Student: The target is an enoyl-CoA hydratase/isomerase family protein from Halobacteria. Its site is made mostly of loops, with a few strand and helix residues, and mixes acidic side chains with hydrophobic patches.

The target sequence is: MVDANFTVEDGIARIELDRPEALNAVEMPTKRAIIERVRSYEDDDGVRVVVFRSAGDAFCAGGDLQEVVEHDFALEPFTDSWEELFEAMMNLGKPTVARIDGYTLGGGFDLMLHTDIPIAAADAQLGQPEVGLGIVNHFSPPMLQEKVGLTKTLDMMLTGEMISGEEAARLGLVARSVPPEELDEEVDAVAESLAAKSPRVLRKLKNGIHATAEMSPRASRSYLEAVALDAARNDPDYREGVEAQLEDREPEWK

The starting design is a 63-residue minibinder: MTKEEKIAEIRSLFDQIIEKAEKSDEKLAKTFASKRILILPSVNERMPDNRLDRHIEILRKNV

Backbone model:
């Protein structure tokens, strides 16, 4: 059964996990449905931003261990389905925002780590506790080490202990945290702001930033300069943006 | 509530959720039992009161 809702309104696609009675634990059919939608969004001009969110008070407490039992403890079906989802998200040339509330654990923590702009309630509970199940999670360590450094990565992975959304923001693990009562407004404001920008420029920025993430600052700047000059010469949104500003009007992105 | 009392409440809420699910939805009961294993090791005296309170708030809505 697929426990997710999919909507698109005003350029914003919302993927809502909808199994709140199970803390939004995700089963393989739900992952497959999300993978198909994320892939379809790449070529859908009606989608400019993707927001991951959940019904109830938890973002995602991870995969469903009953599926592990049903597969005679074979781990490959789960890691393969998660890998495919994260690859689809990383290959998407449109910004992804995550509304992080309540429990964000295991595969749910990995899902958050693969969004571009996770925004957390200050009291959200985040972590990778799969060590407690005897599972060697291989998705979190490279993402964590890039964001918070080796020592904090080891702390989180080896202890399995949760941190708050406020601490995650302080570490640079989420983009920002807000009081829980402001979470919807902040997520909506960020998504609307992204949807109002040139989709071509956002694609070039997202792809360029990821492509240069392991380069020196000087090499990154040289690469991104080539992207910027190509955009200025060939992208109608550059001219539209400049003309709209000079004419004191809102731009009309192509 | 003291921290010790809050920790006990969190454990009790997991037990209540699992017992309720066992009567009508064995799959859900097993799912919650697995999430208990993931969550409870972090629920201890070192956790700030406001985070303990958040655990209680979430779990009470699932009872």
């Amino acid at each position: 059964m697929v426990d997710a809702n999919f909507t698109v309104e005003d350029g914003i696609a919302r993927i809502e996990l909808d199994r709140p009675e199970a803390l939004n634990a995700v089963e393989m059919p739900t992952k497959r449905a999300i993978i198909e939608r994320v892939r379809s969004y790449e070529d859908d001009d009606g989608v400019r931003v993707v927001v991951f969110r959940s019904a109830g008070d938890a973002f995602c407490a991870g995969g469903d261990l009953q599926e592990v039992v049903e597969h005679d403890f074979a781990l490959e079906p789960f890691t393969d389905s998660w890998e495919e989802l994260f690859e689809a998200m990383m290959n998407l040339g449109k910004p992804t925002v995550a509304r992080i509330d309540g429990y964000t654990l295991g595969g749910g923590f990995d899902l958050m780590l693969h969004t571009d702009i996770p925004i957390a309630a200050a009291d959200a509970q985040l972590g990778q506790p799969e060590v407690g199940l005897g599972i060697v999670n291989h998705f979190s360590p490279p993402m964590l080490q890039e964001k918070v450094g080796l020592t904090k990565t080891l702390d989180m992975m080896l202890t399995g202990e949760m941190i708050s959304g406020e601490e995650a923001a302080r570490l640079g693990l989420v983009a920002r945290s807000v009081p829980p009562e402001e979470l919807d407004e902040e997520v909506d404001a960020v998504a609307e702001s992204l949807a109002a920008k040139s989709p071509r420029v956002l694609r070039k920025l997202k792809n360029g930033i990821h492509a240069t993430a392991e380069m020196s600052p000087r090499a990154s700047r040289s690469y991104l300069e080539a992207v910027a000059l190509d955009a200025a010469r060939n992208d109608p949104d550059y001219r539209e943006g400049v003309e709209a500003q000079l004419e004191d009007r809102e731009p009309e992105w192509k | 509530m003291t921290k010790e009392e809050k920790i006990a409440e969190i454990r009790s809420l997991f037990d209540q959720i699992i017992e309720k699910a066992e009567k009508s939805d064995e799959k859900l009961a097993k799912t919650f039992a697995s999430k208990r294993i993931l969550i409870l090791p972090s629920v201890n005296e070192r956790m700030p009161d406001n985070r303990l309170d958040r655990h209680i708030e979430i779990l009470r809505k699932n009872v």

How do the two fit together?

Tutor: Every structure and outcome here is a computed prediction, with no experimental measurement behind it. The binder uses its second and third helices and the loop between them. Helix 2 runs from target E21, A22 and L23 toward target L133 and M162, while helix 3 lies over target D57, Y103 and Q125. Each mutant is compared with the working design, the best one up to that point.

Student: Binder F32, in helix 2, rests against target L23. What does F32W do?

Tutor: Predicted affinity rises, and this mutant becomes the working design. W32 keeps the contact with target L23 and adds a hydrogen bond to the backbone of target E21. Elsewhere, binder H55 gains a hydrogen bond to target Q125. Tryptophan probably suits this loop because it offers both an aromatic face and a ring NH, a donor that phenylalanine lacks.

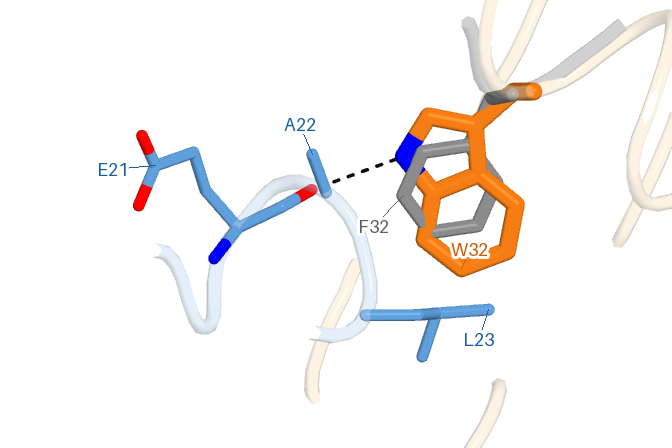
F32W beside target E21, A22 and L23, with the old side chain in gray, the new one in orange and target residues in blue. Each close-up shows one of several predicted models, with close polar atoms joined by dashes; the text counts only contacts that most of the models share.

Student: Binder E45, in the loop after helix 2, has no lasting contact with the target. How about E45P?

Tutor: Predicted affinity holds steady, so E45 stays. Proline makes no lasting contact either. It removes a charge and restricts the backbone, but neither effect appears to matter much here.

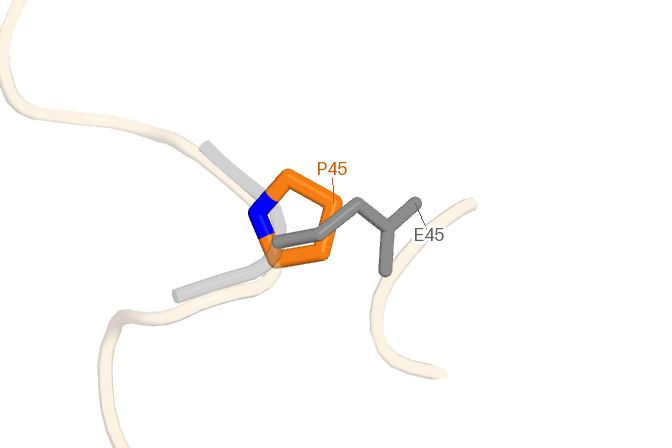
E45P, with no target residue near enough to be drawn.

Student: In helix 2, binder S34 lies against target L65. What happens with S34K?

Tutor: The mutant is far less likely to bind, by the model, and is set aside. It cannot be placed on the target with confidence, so there are no reliable new contacts to explain the result. One possibility is that a long, charged lysine fits poorly where a small serine sits beside a hydrophobic leucine.

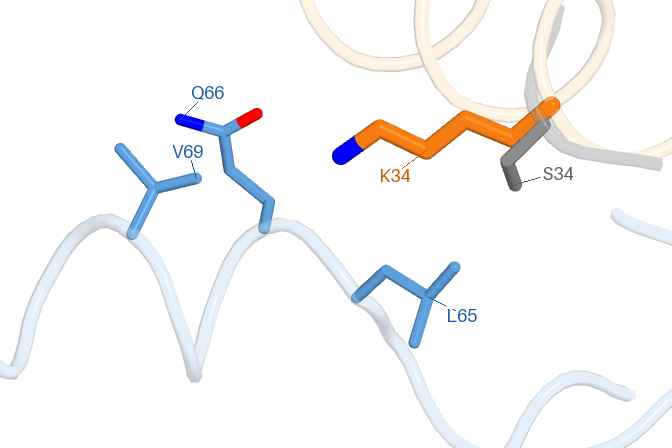
S34K with target L65, Q66 and V69.

Student: Binder K30, also in helix 2, just grazes target Q66. What comes of K30Q?

Tutor: The model finds it about as likely to bind, and the working design keeps K30. Q30 forms a hydrogen bond with target Q66. Two amides can pair well, but they also bond well to water, which may leave little net benefit.

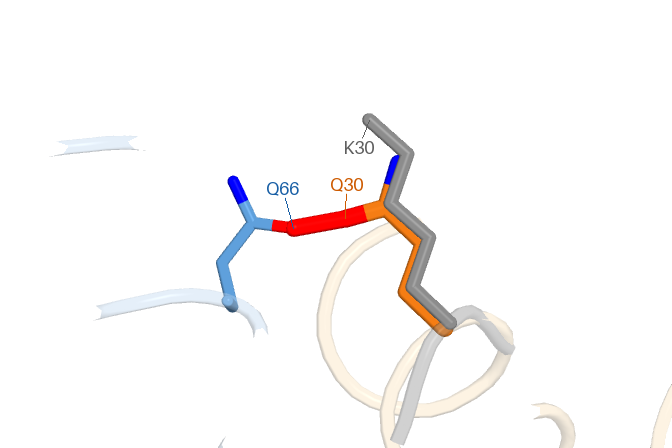
K30Q next to target Q66.

Student: Further along that helix, binder I37 leans on target L133. And I37M?

Tutor: There is no real shift in predicted affinity, so I37 remains. M37 meets the same leucine, while binder R51 loses its contact with target S164. Either hydrophobic side chain, branched or straight, seems able to cover target L133.

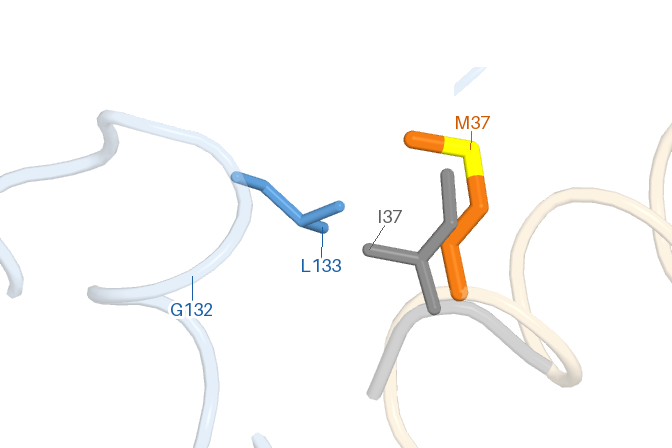
I37M near target G132 and L133.

Student: In helix 3, binder R54 makes salt bridges with target D101 and D123 and also lies against the latter. How does R54K fare?

Tutor: Predicted affinity is essentially unchanged, and R54 is kept. K54 preserves both salt bridges and the packing, though binder H55 loses its hydrogen bond to target Q125. This acidic patch appears to accept either positive side chain.

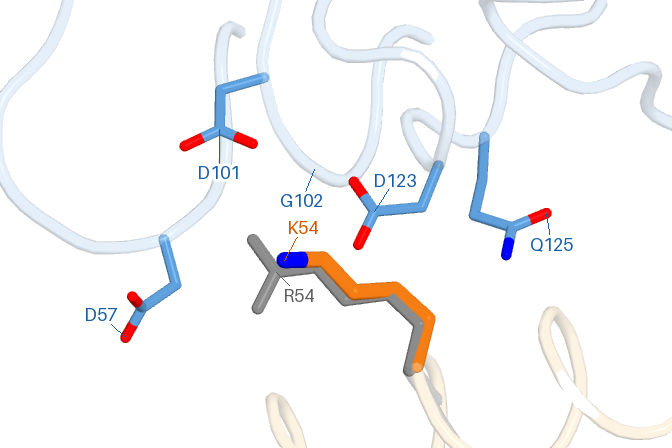
R54K among target D57, D101, D123 and Q125.

Student: Its neighbor, binder H55, hydrogen-bonds to target Y103 and Q125 and touches both, along with target M162. What about H55Q?

Tutor: By the model, this mutant is more likely to bind, so Q55 joins W32 in the working design. Q55 keeps the hydrogen bond to target Y103 and still sits against target Y103 and Q125. Its bond to target Q125 and contact with target M162 are gone, as is a bond from the backbone of binder R51 to target Q125. The contacts therefore don't explain the gain, although a flexible amide might fit more comfortably than a ring.

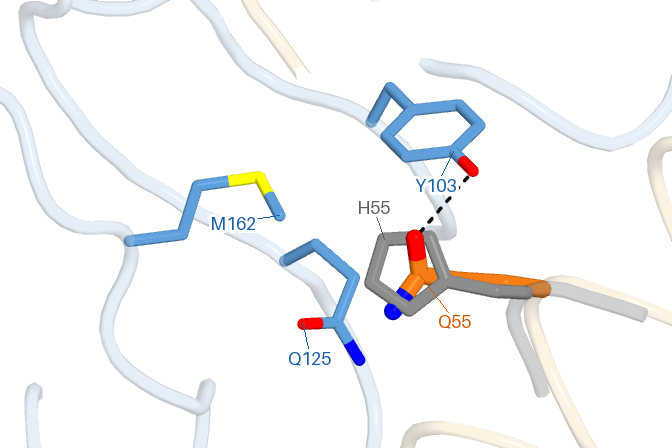
H55Q with target Y103, Q125 and M162.

Student: Binder R46, in the loop, forms a salt bridge with target E161. R46E reverses its charge. What follows?

Tutor: Predicted affinity stays about level, and the change is not adopted. E46 has no stable contact with the target. The salt bridge probably contributes little, as is common for ion pairs exposed to water, and a loop may let the glutamate turn away from a like charge.

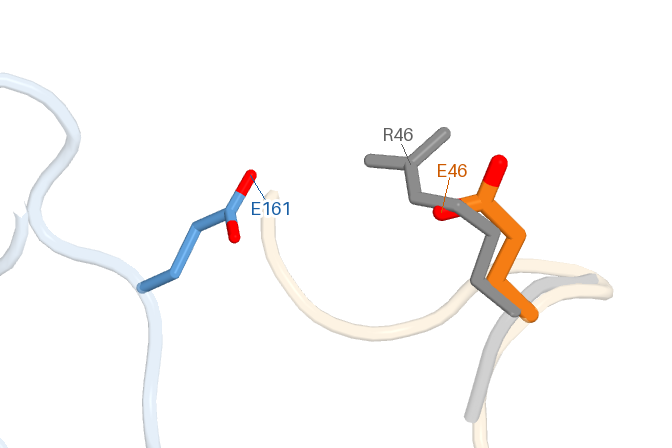
R46E and target E161.

Student: Binder S42, late in helix 2, touches target M162 and hydrogen-bonds to its backbone. What does S42T give?

Tutor: Predicted affinity falls, so S42 stays. T42 loses both interactions with target M162 and rests against target E161 instead. Threonine still has a hydroxyl, but its extra methyl group may keep that hydroxyl from reaching the backbone at a suitable angle.

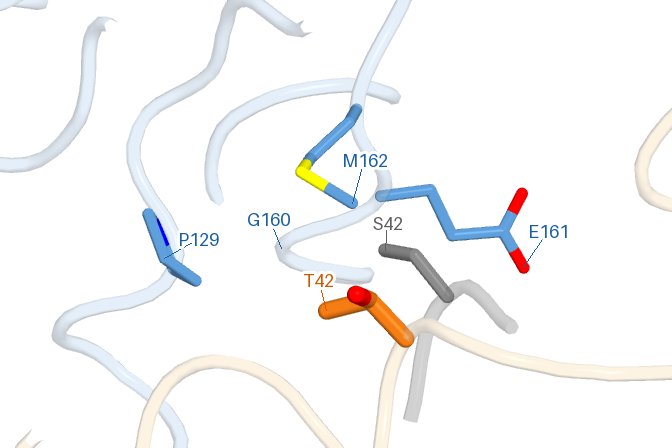
S42T beside target P129, G160, E161 and M162.

Student: In helix 3, binder R51 hydrogen-bonds to target Q125 and the backbone of target M162, and lies along target Q125, I163 and S164. What is the effect of R51E?

Tutor: The mutant is neither clearly more nor less likely to bind, by the model, and the working design stands. E51 keeps a hydrogen bond to target Q125 and contact with target S164, but drops the rest. Since reversing the charge costs so little, a positive charge seems unnecessary here.

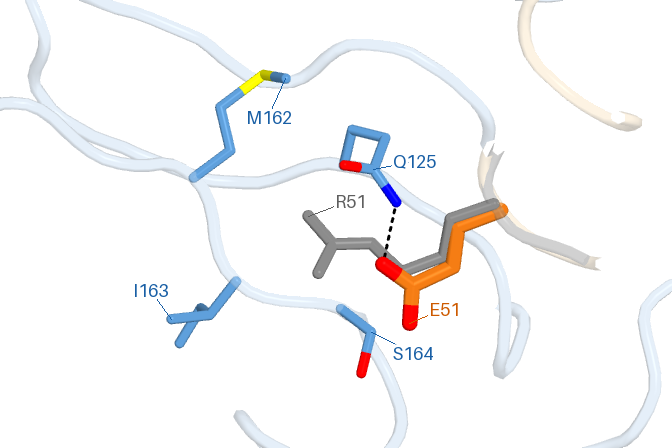
R51E with target Q125, M162, I163 and S164.

Student: Binder K30 still only brushes target Q66. How does K30Q do with Q55 in place?

Tutor: Again predicted affinity hardly moves, and K30 is retained. This time Q30 only skims target Q66, with no hydrogen bond, while binder S34 picks up contact with target L65. Both K30Q mutants suggest that the choice between these polar side chains matters little.

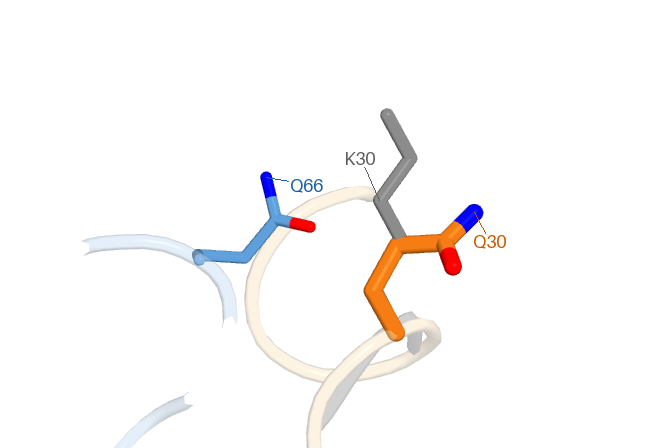
K30Q alongside target Q66.

Student: Binder L28, early in helix 2, nestles against target E21 and A22. What about L28F?

Tutor: That makes the design less likely to bind, by the model, so L28 remains. F28 touches the same target residues, and binder S34 gains contact with target L65, so the contacts offer no clear cause. Perhaps the larger, rigid ring follows this loop less well than leucine does.

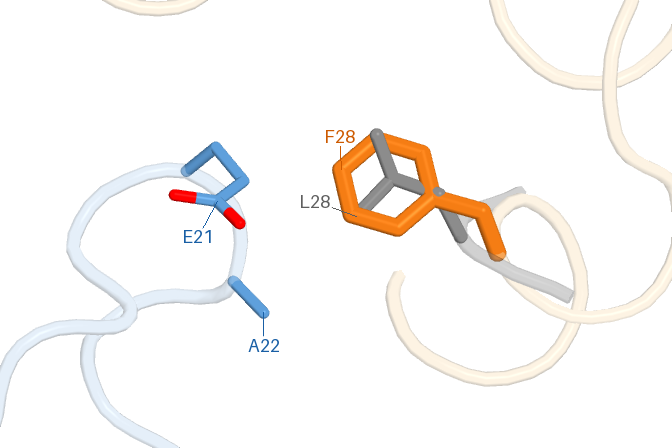
L28F near target E21 and A22.

Student: Binder K35, midway along helix 2, touches target L23 and A61 and hydrogen-bonds to the backbone of target A61 and G63. How does K35Y turn out?

Tutor: Predicted affinity rises, and Y35 is carried forward with W32 and Q55. Tyrosine gives up the lysine's hydrogen bonds, makes one to the backbone of target A22, and sits against target A22, L23 and A61. Elsewhere, binder S34 now touches target L133, binder I39 touches target M162, and binder R54 bonds to the backbone of target D57. The ring plausibly covers the small hydrophobic patch while its hydroxyl anchors it, though the other shifts may contribute.

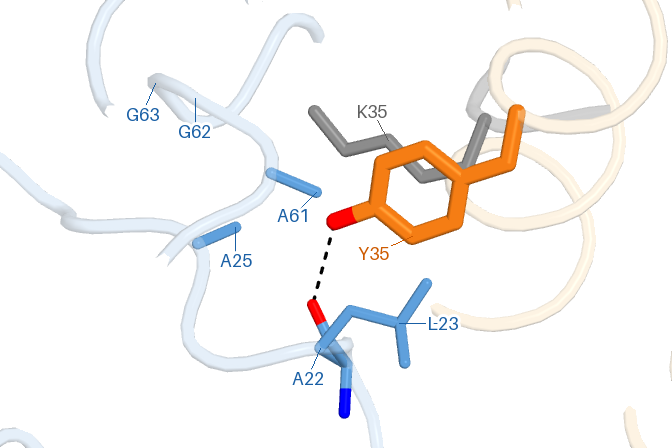
K35Y among target A22, L23, A25, A61, G62 and G63.

Student: With binder Y35 on target A22, L23 and A61, what does Y35I do?

Tutor: Predicted affinity falls, and the working design keeps Y35. I35 still meets target L23 and A61, but loses both the packing and the hydrogen bond at target A22. The contacts that arrive elsewhere with tyrosine also disappear. Instead, binder T31 touches target D64, binder S34 touches target L65, and binder R54 forms a salt bridge with target D123. Hydrophobicity alone apparently cannot replace tyrosine's reach, ring and hydroxyl, though this change doesn't separate their roles.

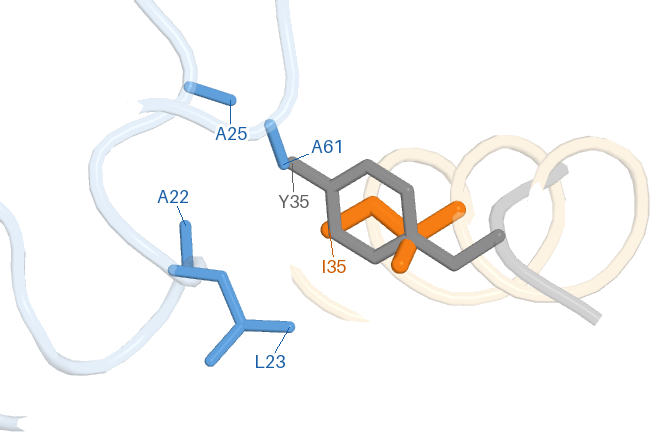
Y35I with target A22, L23, A25 and A61.

Student: Binder R51 still lies along target Q125, I163 and S164, bonding to target Q125 and the backbone of target M162. What happens with R51M?

Tutor: The model makes this mutant more likely to bind, and it becomes the working design. M51 has neither hydrogen bond but fits against target Q125, M162, I163 and S164. Binder N50 gains contact with target D123 and binder I58 with target D57, while binder S34 leaves target L133. Since arginine and glutamate fare alike here, nonpolar packing along these strands probably matters more than charge.

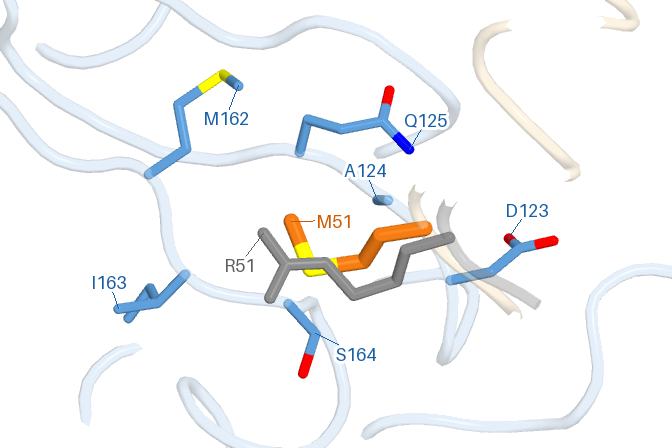
R51M beside target D123, Q125, M162, I163 and S164.

Student: Which design is best overall?

Tutor: The one carrying F32W, K35Y, R51M and H55Q. By the model it is far more likely to bind than the starting design, and its interface is predicted with confidence.

Its sequence is: MTKEEKIAEIRSLFDQIIEKAEKSDEKLAKTWASYRILILPSVNERMPDNMLDRQIEILRKNV

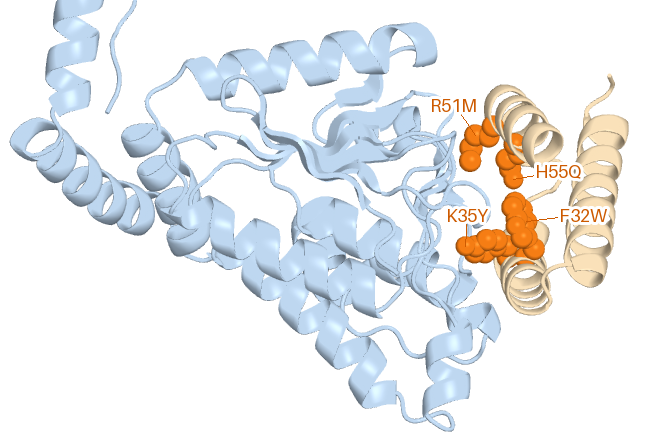
The whole final complex, with the target in pale blue, the binder in pale orange and the side chains changed by F32W, K35Y, R51M and H55Q as orange spheres.

Student: So what does this target want from a binder?

Tutor: On binder helix 2, the predictions favor aromatic side chains that can also donate a hydrogen bond: W32 and Y35 cover target L23 and reach the backbone of target E21 and A22. They favor leucine at binder position 28 and small serines at 34 and 42, the latter bonding to the backbone of target M162. Binder I37, L38 and I39 supply hydrophobic contact with target L133, P129, Y103 and L105, though of these only position 37 is varied.

On binder helix 3, they favor methionine at 51 against the target's strands and glutamine at 55 against target Y103. Either arginine or lysine serves at 54, facing the target's aspartates. Binder positions 30, 45 and 46 tolerate the changes tried without gaining from them. The changes the predictions advise against are S34K above all, then L28F, S42T and Y35I.